# Side-chain swaps in a minibinder against a DUF4286 domain-containing protein

The starting design is a helical minibinder of 86 residues that sits against a helix and a neighbouring strand of its target, a DUF4286 domain-containing protein from an Acidobacteriota bacterium. All structures and binding outcomes described here are computed, and none has been measured in an experiment.

Target sequence: MLVYEVTVCLQYADEEAFRGFMTEAHIPDIVATGCFDQVSFQRLGEKHFRTQYQALHQEDLDRYLTQHAPQFREDFLKHFPGETEVERQVWTIEQSWS

Starting design: NARIEYLISEEPAKYALSLSKDEAKDFIAEVAEELAENATKEEVREFIRVKGRIVKEAEDEKKLPDYILDMYVKAALYLEDKFGMN

Modelled complex:
Amino acid sequence: MLVYEVTVCLQYADEEAFRGFMTEAHIPDIVATGCFDQVSFQRLGEKHFRTQYQALHQEDLDRYLTQHAPQFREDFLKHFPGETEVERQVWTIEQSWS
Amino acid sequence: NARIEYLISEEPAKYALSLSKDEAKDFIAEVAEELAENATKEEVREFIRVKGRIVKEAEDEKKLPDYILDMYVKAALYLEDKFGMN
Repeated sequence: MLVYEVTVCLQYADEEAFRGFMTEAHIPDIVATGCFDQVSFQRLGEKHFRTQYQALHQEDLDRYLTQHAPQFREDFLKHFPGETEVERQVWTIEQSWS
Repeated sequence: NARIEYLISEEPAKYALSLSKDEAKDFIAEVAEELAENATKEEVREFIRVKGRIVKEAEDEKKLPDYILDMYVKAALYLEDKFGMN
């Protein structure tokens, strides 16, 4: 089980416009790919957001990264060109408790 | 490096806006390759930020050919992949 983590710091982007785009279009469209079983959109503070996309298997994440991610990255960059700083990393879930 | 500082500045982006479609494609591709070979990750971040701002300002003035935004975004995606920023 893996988490694809995308952290976004807003430079010039309007925070309400960003939040609206992410929650109403971008994230729902990513969820619709069927690559992830759990997704959360989080805020650290002003202009600092994170989305964590949990994939059950490596092949689900690989499918997302090869078949879908380039188009979503392109769409994001066209909506907020030069207006954000983005960091991405992949976590392996060692253990979970619930 | 004065060459990398030039490539990440506003000057190449302004120059690209004055070119024909075919010339702009070749020029943007050459800039991306030179950055891929010679720039640091931080310089690539600055390139993406500067070019994004220029493209956004040109788009807001309705002076941007659609293909320039597409070429710039593709260059940015290429560089992100090259530097493990994807």

Helix 5 of the binder supplies most of the interface. Its L69, V73 and L77 rest on the target helix that carries R73, E74, L77 and K78. Around them, binder D70 forms a salt bridge with target K78, D81 with target R73, and E80 with target R73 and R88. On the target strand, E87 pairs with R45 from binder helix 4, and R88 shares a backbone hydrogen bond with binder M85.

## K56H

Histidine replaces lysine in binder helix 4, and computed binding goes down sharply. K56 only grazes target P81 and E83, and the variant cannot be placed reliably, so its contacts are unknown. A long, positive side chain may suit the acidic E83 better than a short, mostly neutral ring. The starting design remains the running best.

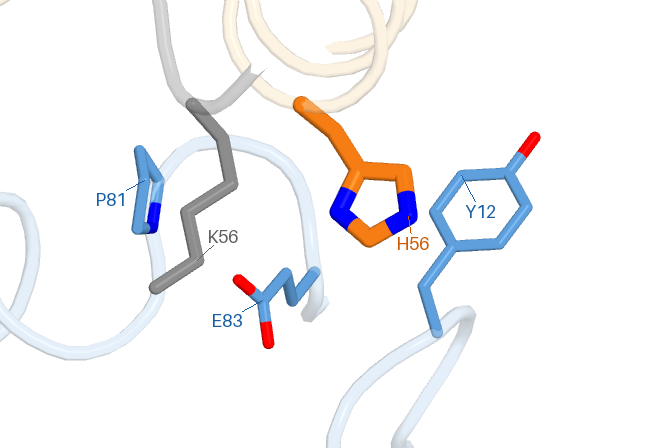
K56H beside target Y12, P81 and E83, with the old side chain in gray, the new one in orange and target residues in blue. Dashes in these pictures mark polar contacts in a single prediction; only those that persist from model to model count as bonds in the text.

## D70Q

With D70Q in helix 5, the design comes out behind in the prediction. The aspartate lies near the like charge of target E74 but pairs with target K78. Neutral glutamine would remove the repulsion and the attraction together, and the result suggests that the attraction matters more, although there is no dependable pose to confirm this. D70 stays.

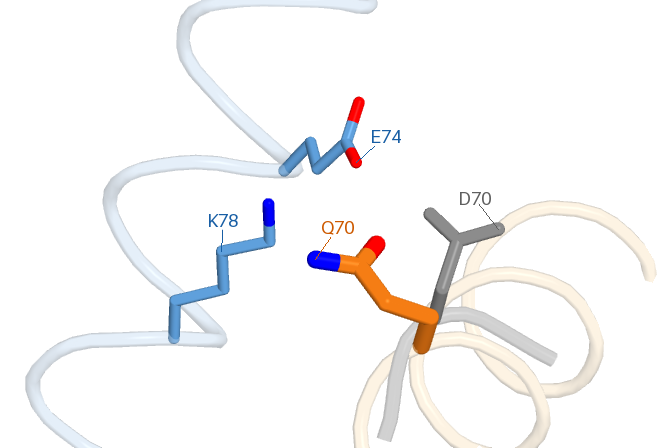
D70Q with target E74 and K78.

## L77P

Proline at binder position 77, within helix 5, puts the design far behind in the prediction. The leucine lies against target R73 and E74 and has a backbone hydrogen bond with R73, whereas the variant finds no settled position. Proline lacks the amide hydrogen that a helix needs, so it probably distorts the main binding helix as well as removing the leucine's packing. The swap is dropped.

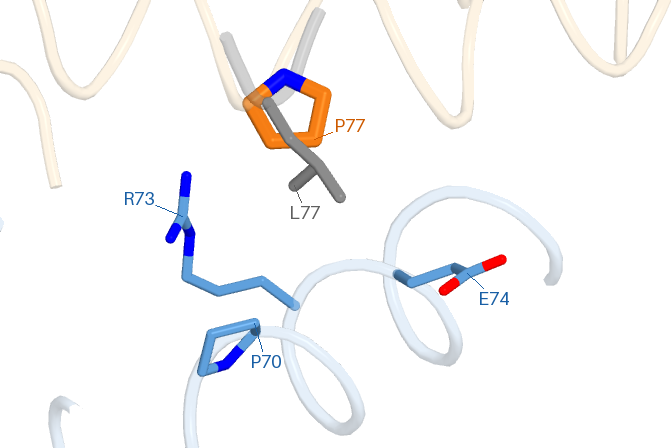
L77P laid onto the earlier design's pose, with target P70, R73 and E74.

## E80L

Computed binding goes down when E80, a turn further along helix 5, becomes leucine. The glutamate forms salt bridges with target R73 and R88, linking the target's helix and strand. The variant's placement is uncertain, but a nonpolar side chain is likely a poor neighbour for these arginines, since it offers neither charge nor hydrogen bonds. The running best is unchanged.

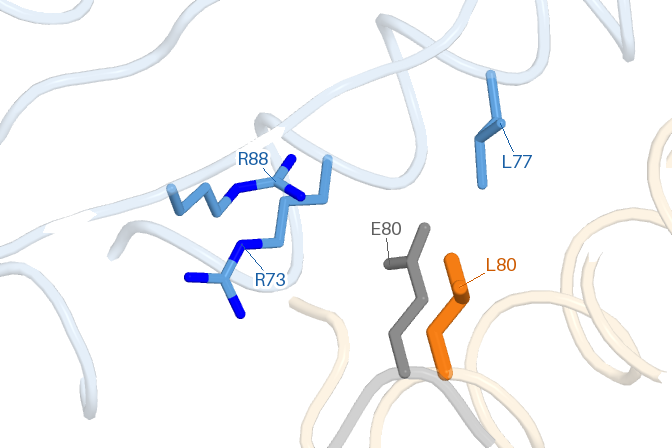
E80L among target R73, L77 and R88.

## E80Q

Glutamine at the same position leaves computed binding about level. The salt bridges give way to light contact with target R73 and L77. Binder L77 also loses its backbone hydrogen bond with target R73, while binder N86 gains one with target R88. Set beside the leucine result, this suggests that a polar side chain can serve here without a charge, perhaps helped by the new bond at the binder's end. E80 is retained.

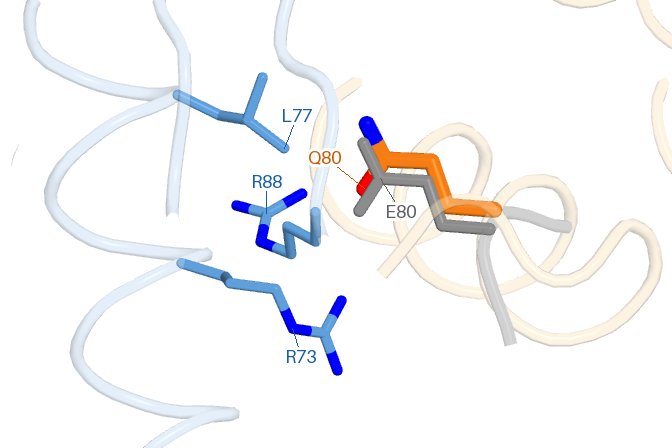
E80Q among target R73, L77 and R88.

## R45K

The design carrying R45K in helix 4 comes out ahead in the prediction. Lysine forms a salt bridge with target E87 just as arginine does, so the contacts do not explain the gain. Its smaller charged group may simply fit more easily against the strand. This design becomes the running best, and K45 is carried forward.

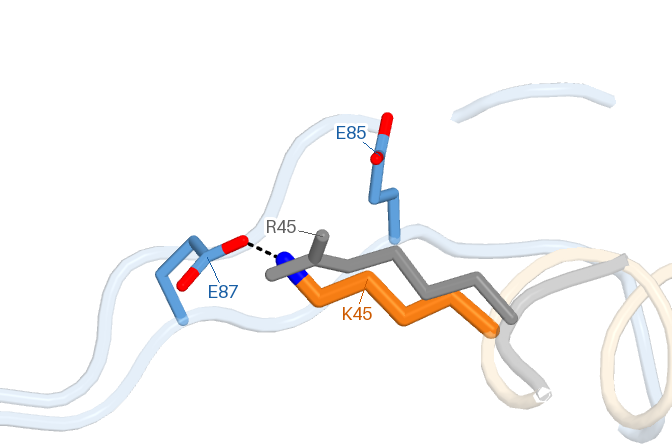
R45K next to target E85 and E87.

## D70Q and N86D

Combining D70Q in helix 5 with N86D at the binder's C-terminus sends computed binding far down. In the running best, D70 is near target E74, and N86 brushes target Y4, R73 and R88. An aspartate might be expected to suit those arginines, yet no reliable pose emerges. D70Q is unfavourable alone in the starting design, but N86D is not isolated and its share of the loss is unknown. Neither swap is kept.

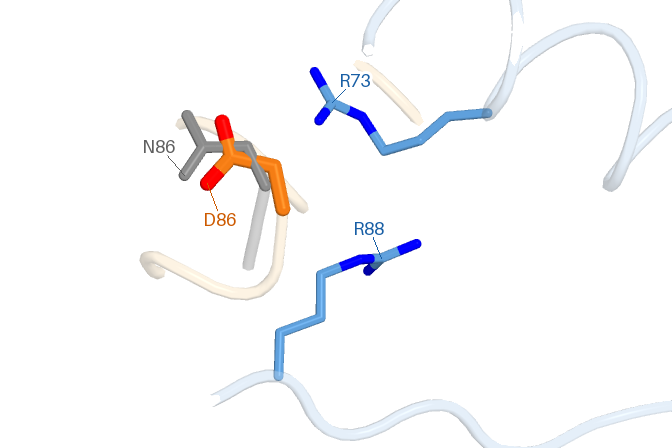
N86D near target R73 and R88.

## D70N and E80R

D70N and E80R, both in helix 5, leave the design far behind in the prediction. Asparagine removes the negative charge near target E74, while arginine puts a positive charge where E80 pairs with target R73 and R88. Repulsion among the arginines is a plausible cause, but the variant has no trustworthy placement and the effects of the swaps cannot be separated. Both are discarded.

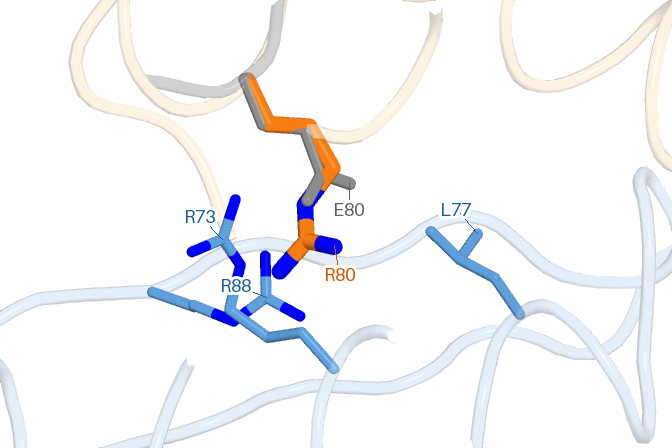
E80R laid onto the earlier design's pose, with target R73, L77 and R88.

## Y67K

Swapping Y67 of helix 5 for lysine makes little difference to computed binding. Neither side chain holds a lasting contact with the target, which may be why so different a residue is tolerated. Elsewhere, binder K56 stops resting on target E83 and binder D70 is no longer close to target E74, changes that could offset each other. The running best keeps Y67.

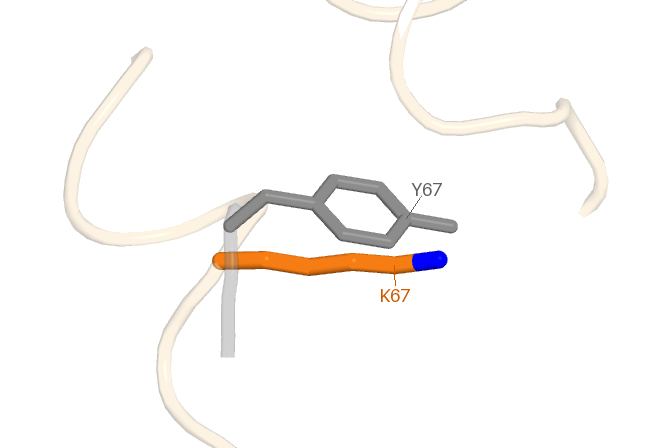
Y67K, with no target residue near enough to be drawn.

## K45F

When phenylalanine takes the place of K45 in helix 4, computed binding goes down steeply. The aromatic ring cannot reproduce the lysine's salt bridge with target E87, and the variant does not dock convincingly. Arginine and lysine both support that pairing, so the position appears to need a positive charge. K45 stays.

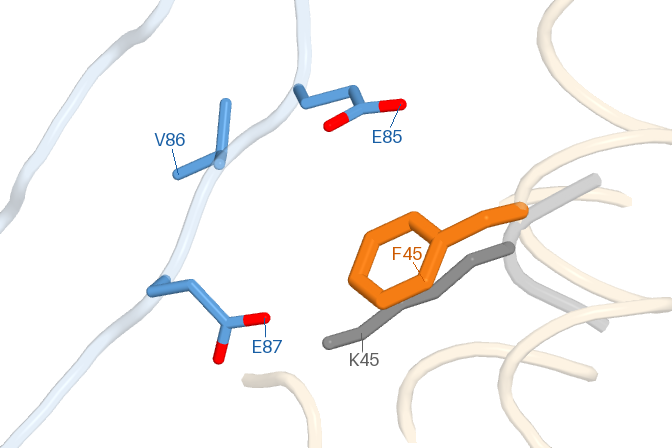
K45F beside target E85, V86 and E87.

## F83H

Computed binding goes up with F83H, near the end of helix 5. Neither ring touches the target consistently, so no direct contact accounts for the result. The smaller, more polar histidine might alter how the helix end and the following loop settle. H83 joins K45 in the running best.

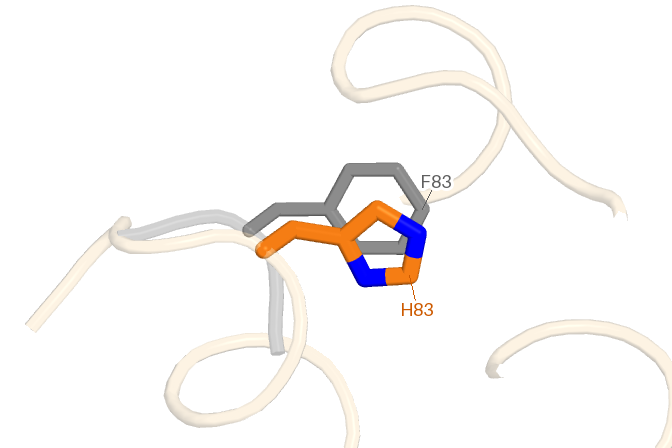
F83H, with no target residue within drawing distance.

## R53K

The design with R53K in helix 4 comes out roughly even in the prediction. Arginine lies against target Y12, whereas lysine only skims target P81, and binder E42 now approaches the like charge of target E87. These shifts carry no evident net cost, which suggests that the contact with Y12 is not essential. The swap is not adopted.

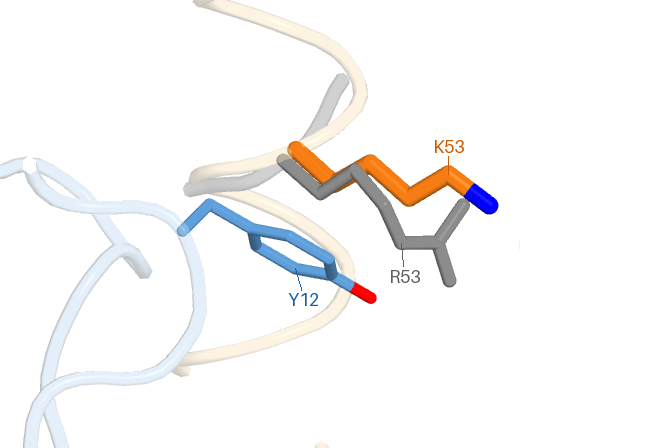
R53K with target Y12.

## E43D and A76V

Together, E43D in helix 4 and A76V in helix 5 bring the design out ahead in the prediction. Binder position 43 has no persistent target contact with either acid. At position 76, alanine hardly reaches target L77, while valine packs against it, and binder Y72 also comes to rest on target P81. Fuller hydrophobic packing is the likelier explanation, although neither swap is tested alone. Both pass into the running best.

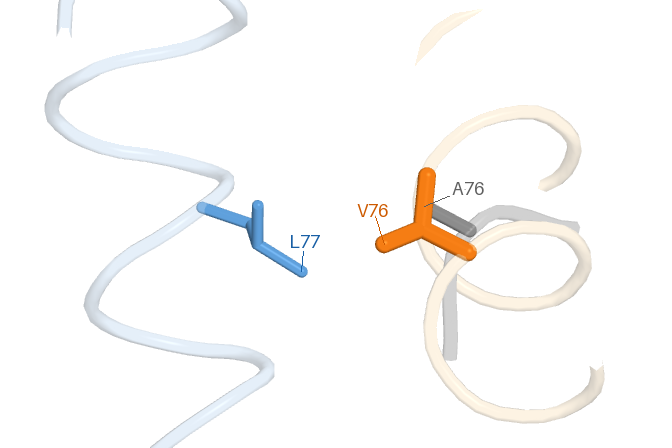
A76V beside target L77.

## A16F

A16F enlarges a side chain in binder helix 2, and computed binding goes up. Neither alanine nor phenylalanine makes steady contact with the target, so the interface offers no explanation. The ring could improve packing within the binder and so support the binding helices, but that is conjecture. The design becomes the running best.

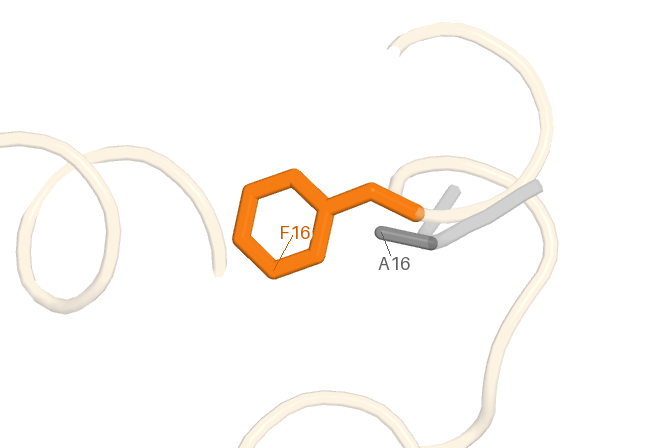
A16F, with no target residue close enough to show.

## I48T and R53Y

With I48T and R53Y in helix 4, the design comes out behind in the prediction. Threonine, like isoleucine, just grazes target G82, and tyrosine, like arginine, lies against target Y12, so the contacts leave the loss unexplained. Position 53 may prefer the positive charge shared by arginine and lysine, or threonine may support the helix less well than isoleucine. Both swaps are set aside.

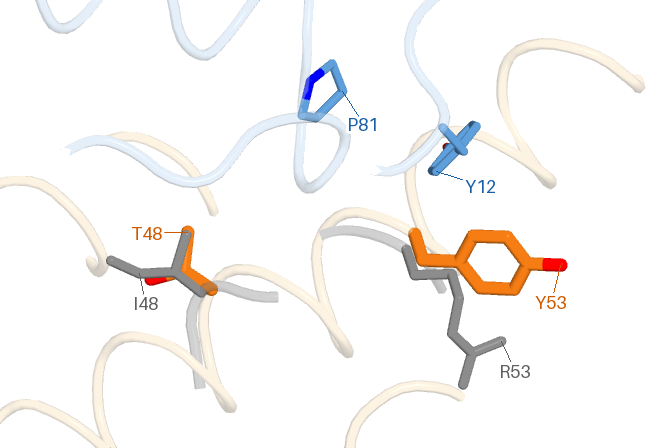
R53Y and I48T with target Y12 and P81.

## D81E

Lengthening D81 of helix 5 to glutamate takes computed binding down. Both acids form a salt bridge with target R73, so charge does not distinguish them. The shorter aspartate may hold the pair in better geometry, with less flexibility to give up on binding. D81 is kept.

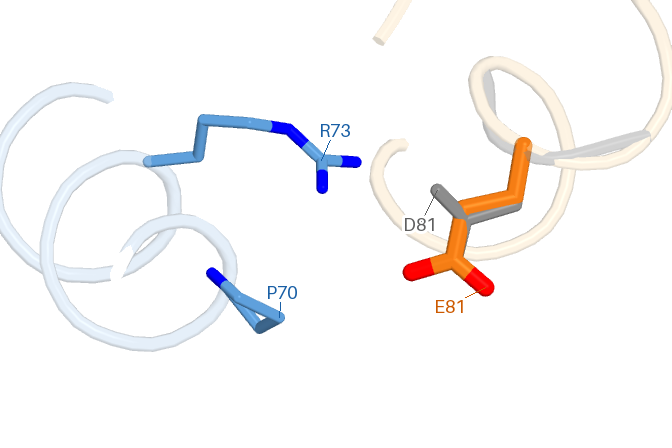
D81E with target P70 and R73.

## Y72R

Arginine in place of Y72 in helix 5 leaves the design far behind in the prediction. It still lies against target P81, as the tyrosine does, but binder L69 and V73 lose their packing with target K78. Aromatic rings stack well on proline, and a flexible, charged substitute may seat this part of the helix less securely. The swap is not carried forward.

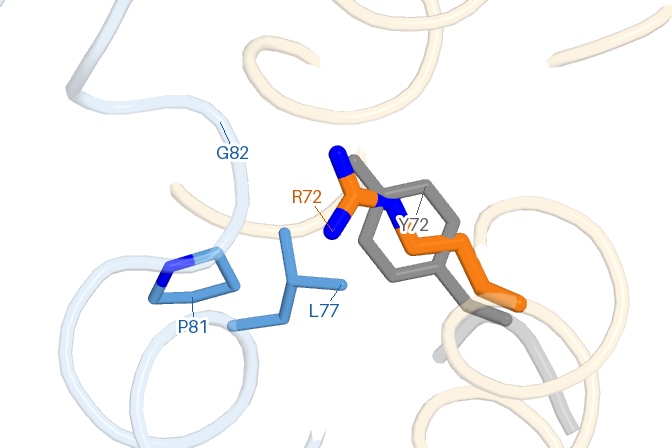
Y72R near target L77, P81 and G82.

## The final design: A16F, E43D, R45K, A76V and F83H

The best design overall carries these five swaps and comes out far ahead of the start in the prediction, with a confidently modelled interface.

Final sequence: NARIEYLISEEPAKYFLSLSKDEAKDFIAEVAEELAENATKEDVKEFIRVKGRIVKEAEDEKKLPDYILDMYVKAVLYLEDKHGMN

Helix 5 still lies along the target helix, and its packing now includes V76 on target L77 and L69 and Y72 on target P81. From helix 4, K45 pairs with target E87, R53 rests on target Y12, and K56 lies across target P81 and E83, forming a salt bridge with the latter.

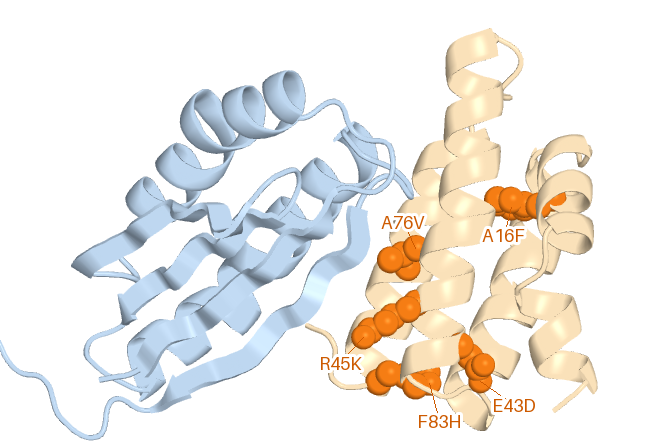
The final complex, with the target in pale blue, the binder in pale orange and the side chains that differ from the start as orange spheres.

## What this target wants from a binder

The predictions favor an unbroken helix with a hydrophobic face, formed here by binder L69, Y72, V73, V76 and L77, covering the target from R73 to P81. An aromatic ring at binder position 72 suits target P81, and valine at 76 reaches target L77, although its gain is seen only together with E43D.

Around that face, they favor complementary charges. Aspartates at binder positions 70 and 81 meet target K78 and R73, and position 80 takes glutamate or the polar glutamine. Lysines at binder positions 45 and 56 meet target E87 and E83, while position 53 accepts arginine or lysine. Binder F16 and H83 are also favored, for reasons the contacts do not reveal.

The swaps predicted to weaken binding, and so best avoided, are proline at binder position 77, phenylalanine at 45, histidine at 56, glutamine at 70, arginine at 72 and leucine at 80, and probably arginine at 80 as well. Even with the charge matched, the particular side chain matters: computed binding is higher with lysine than arginine at 45, and with aspartate than glutamate at 81.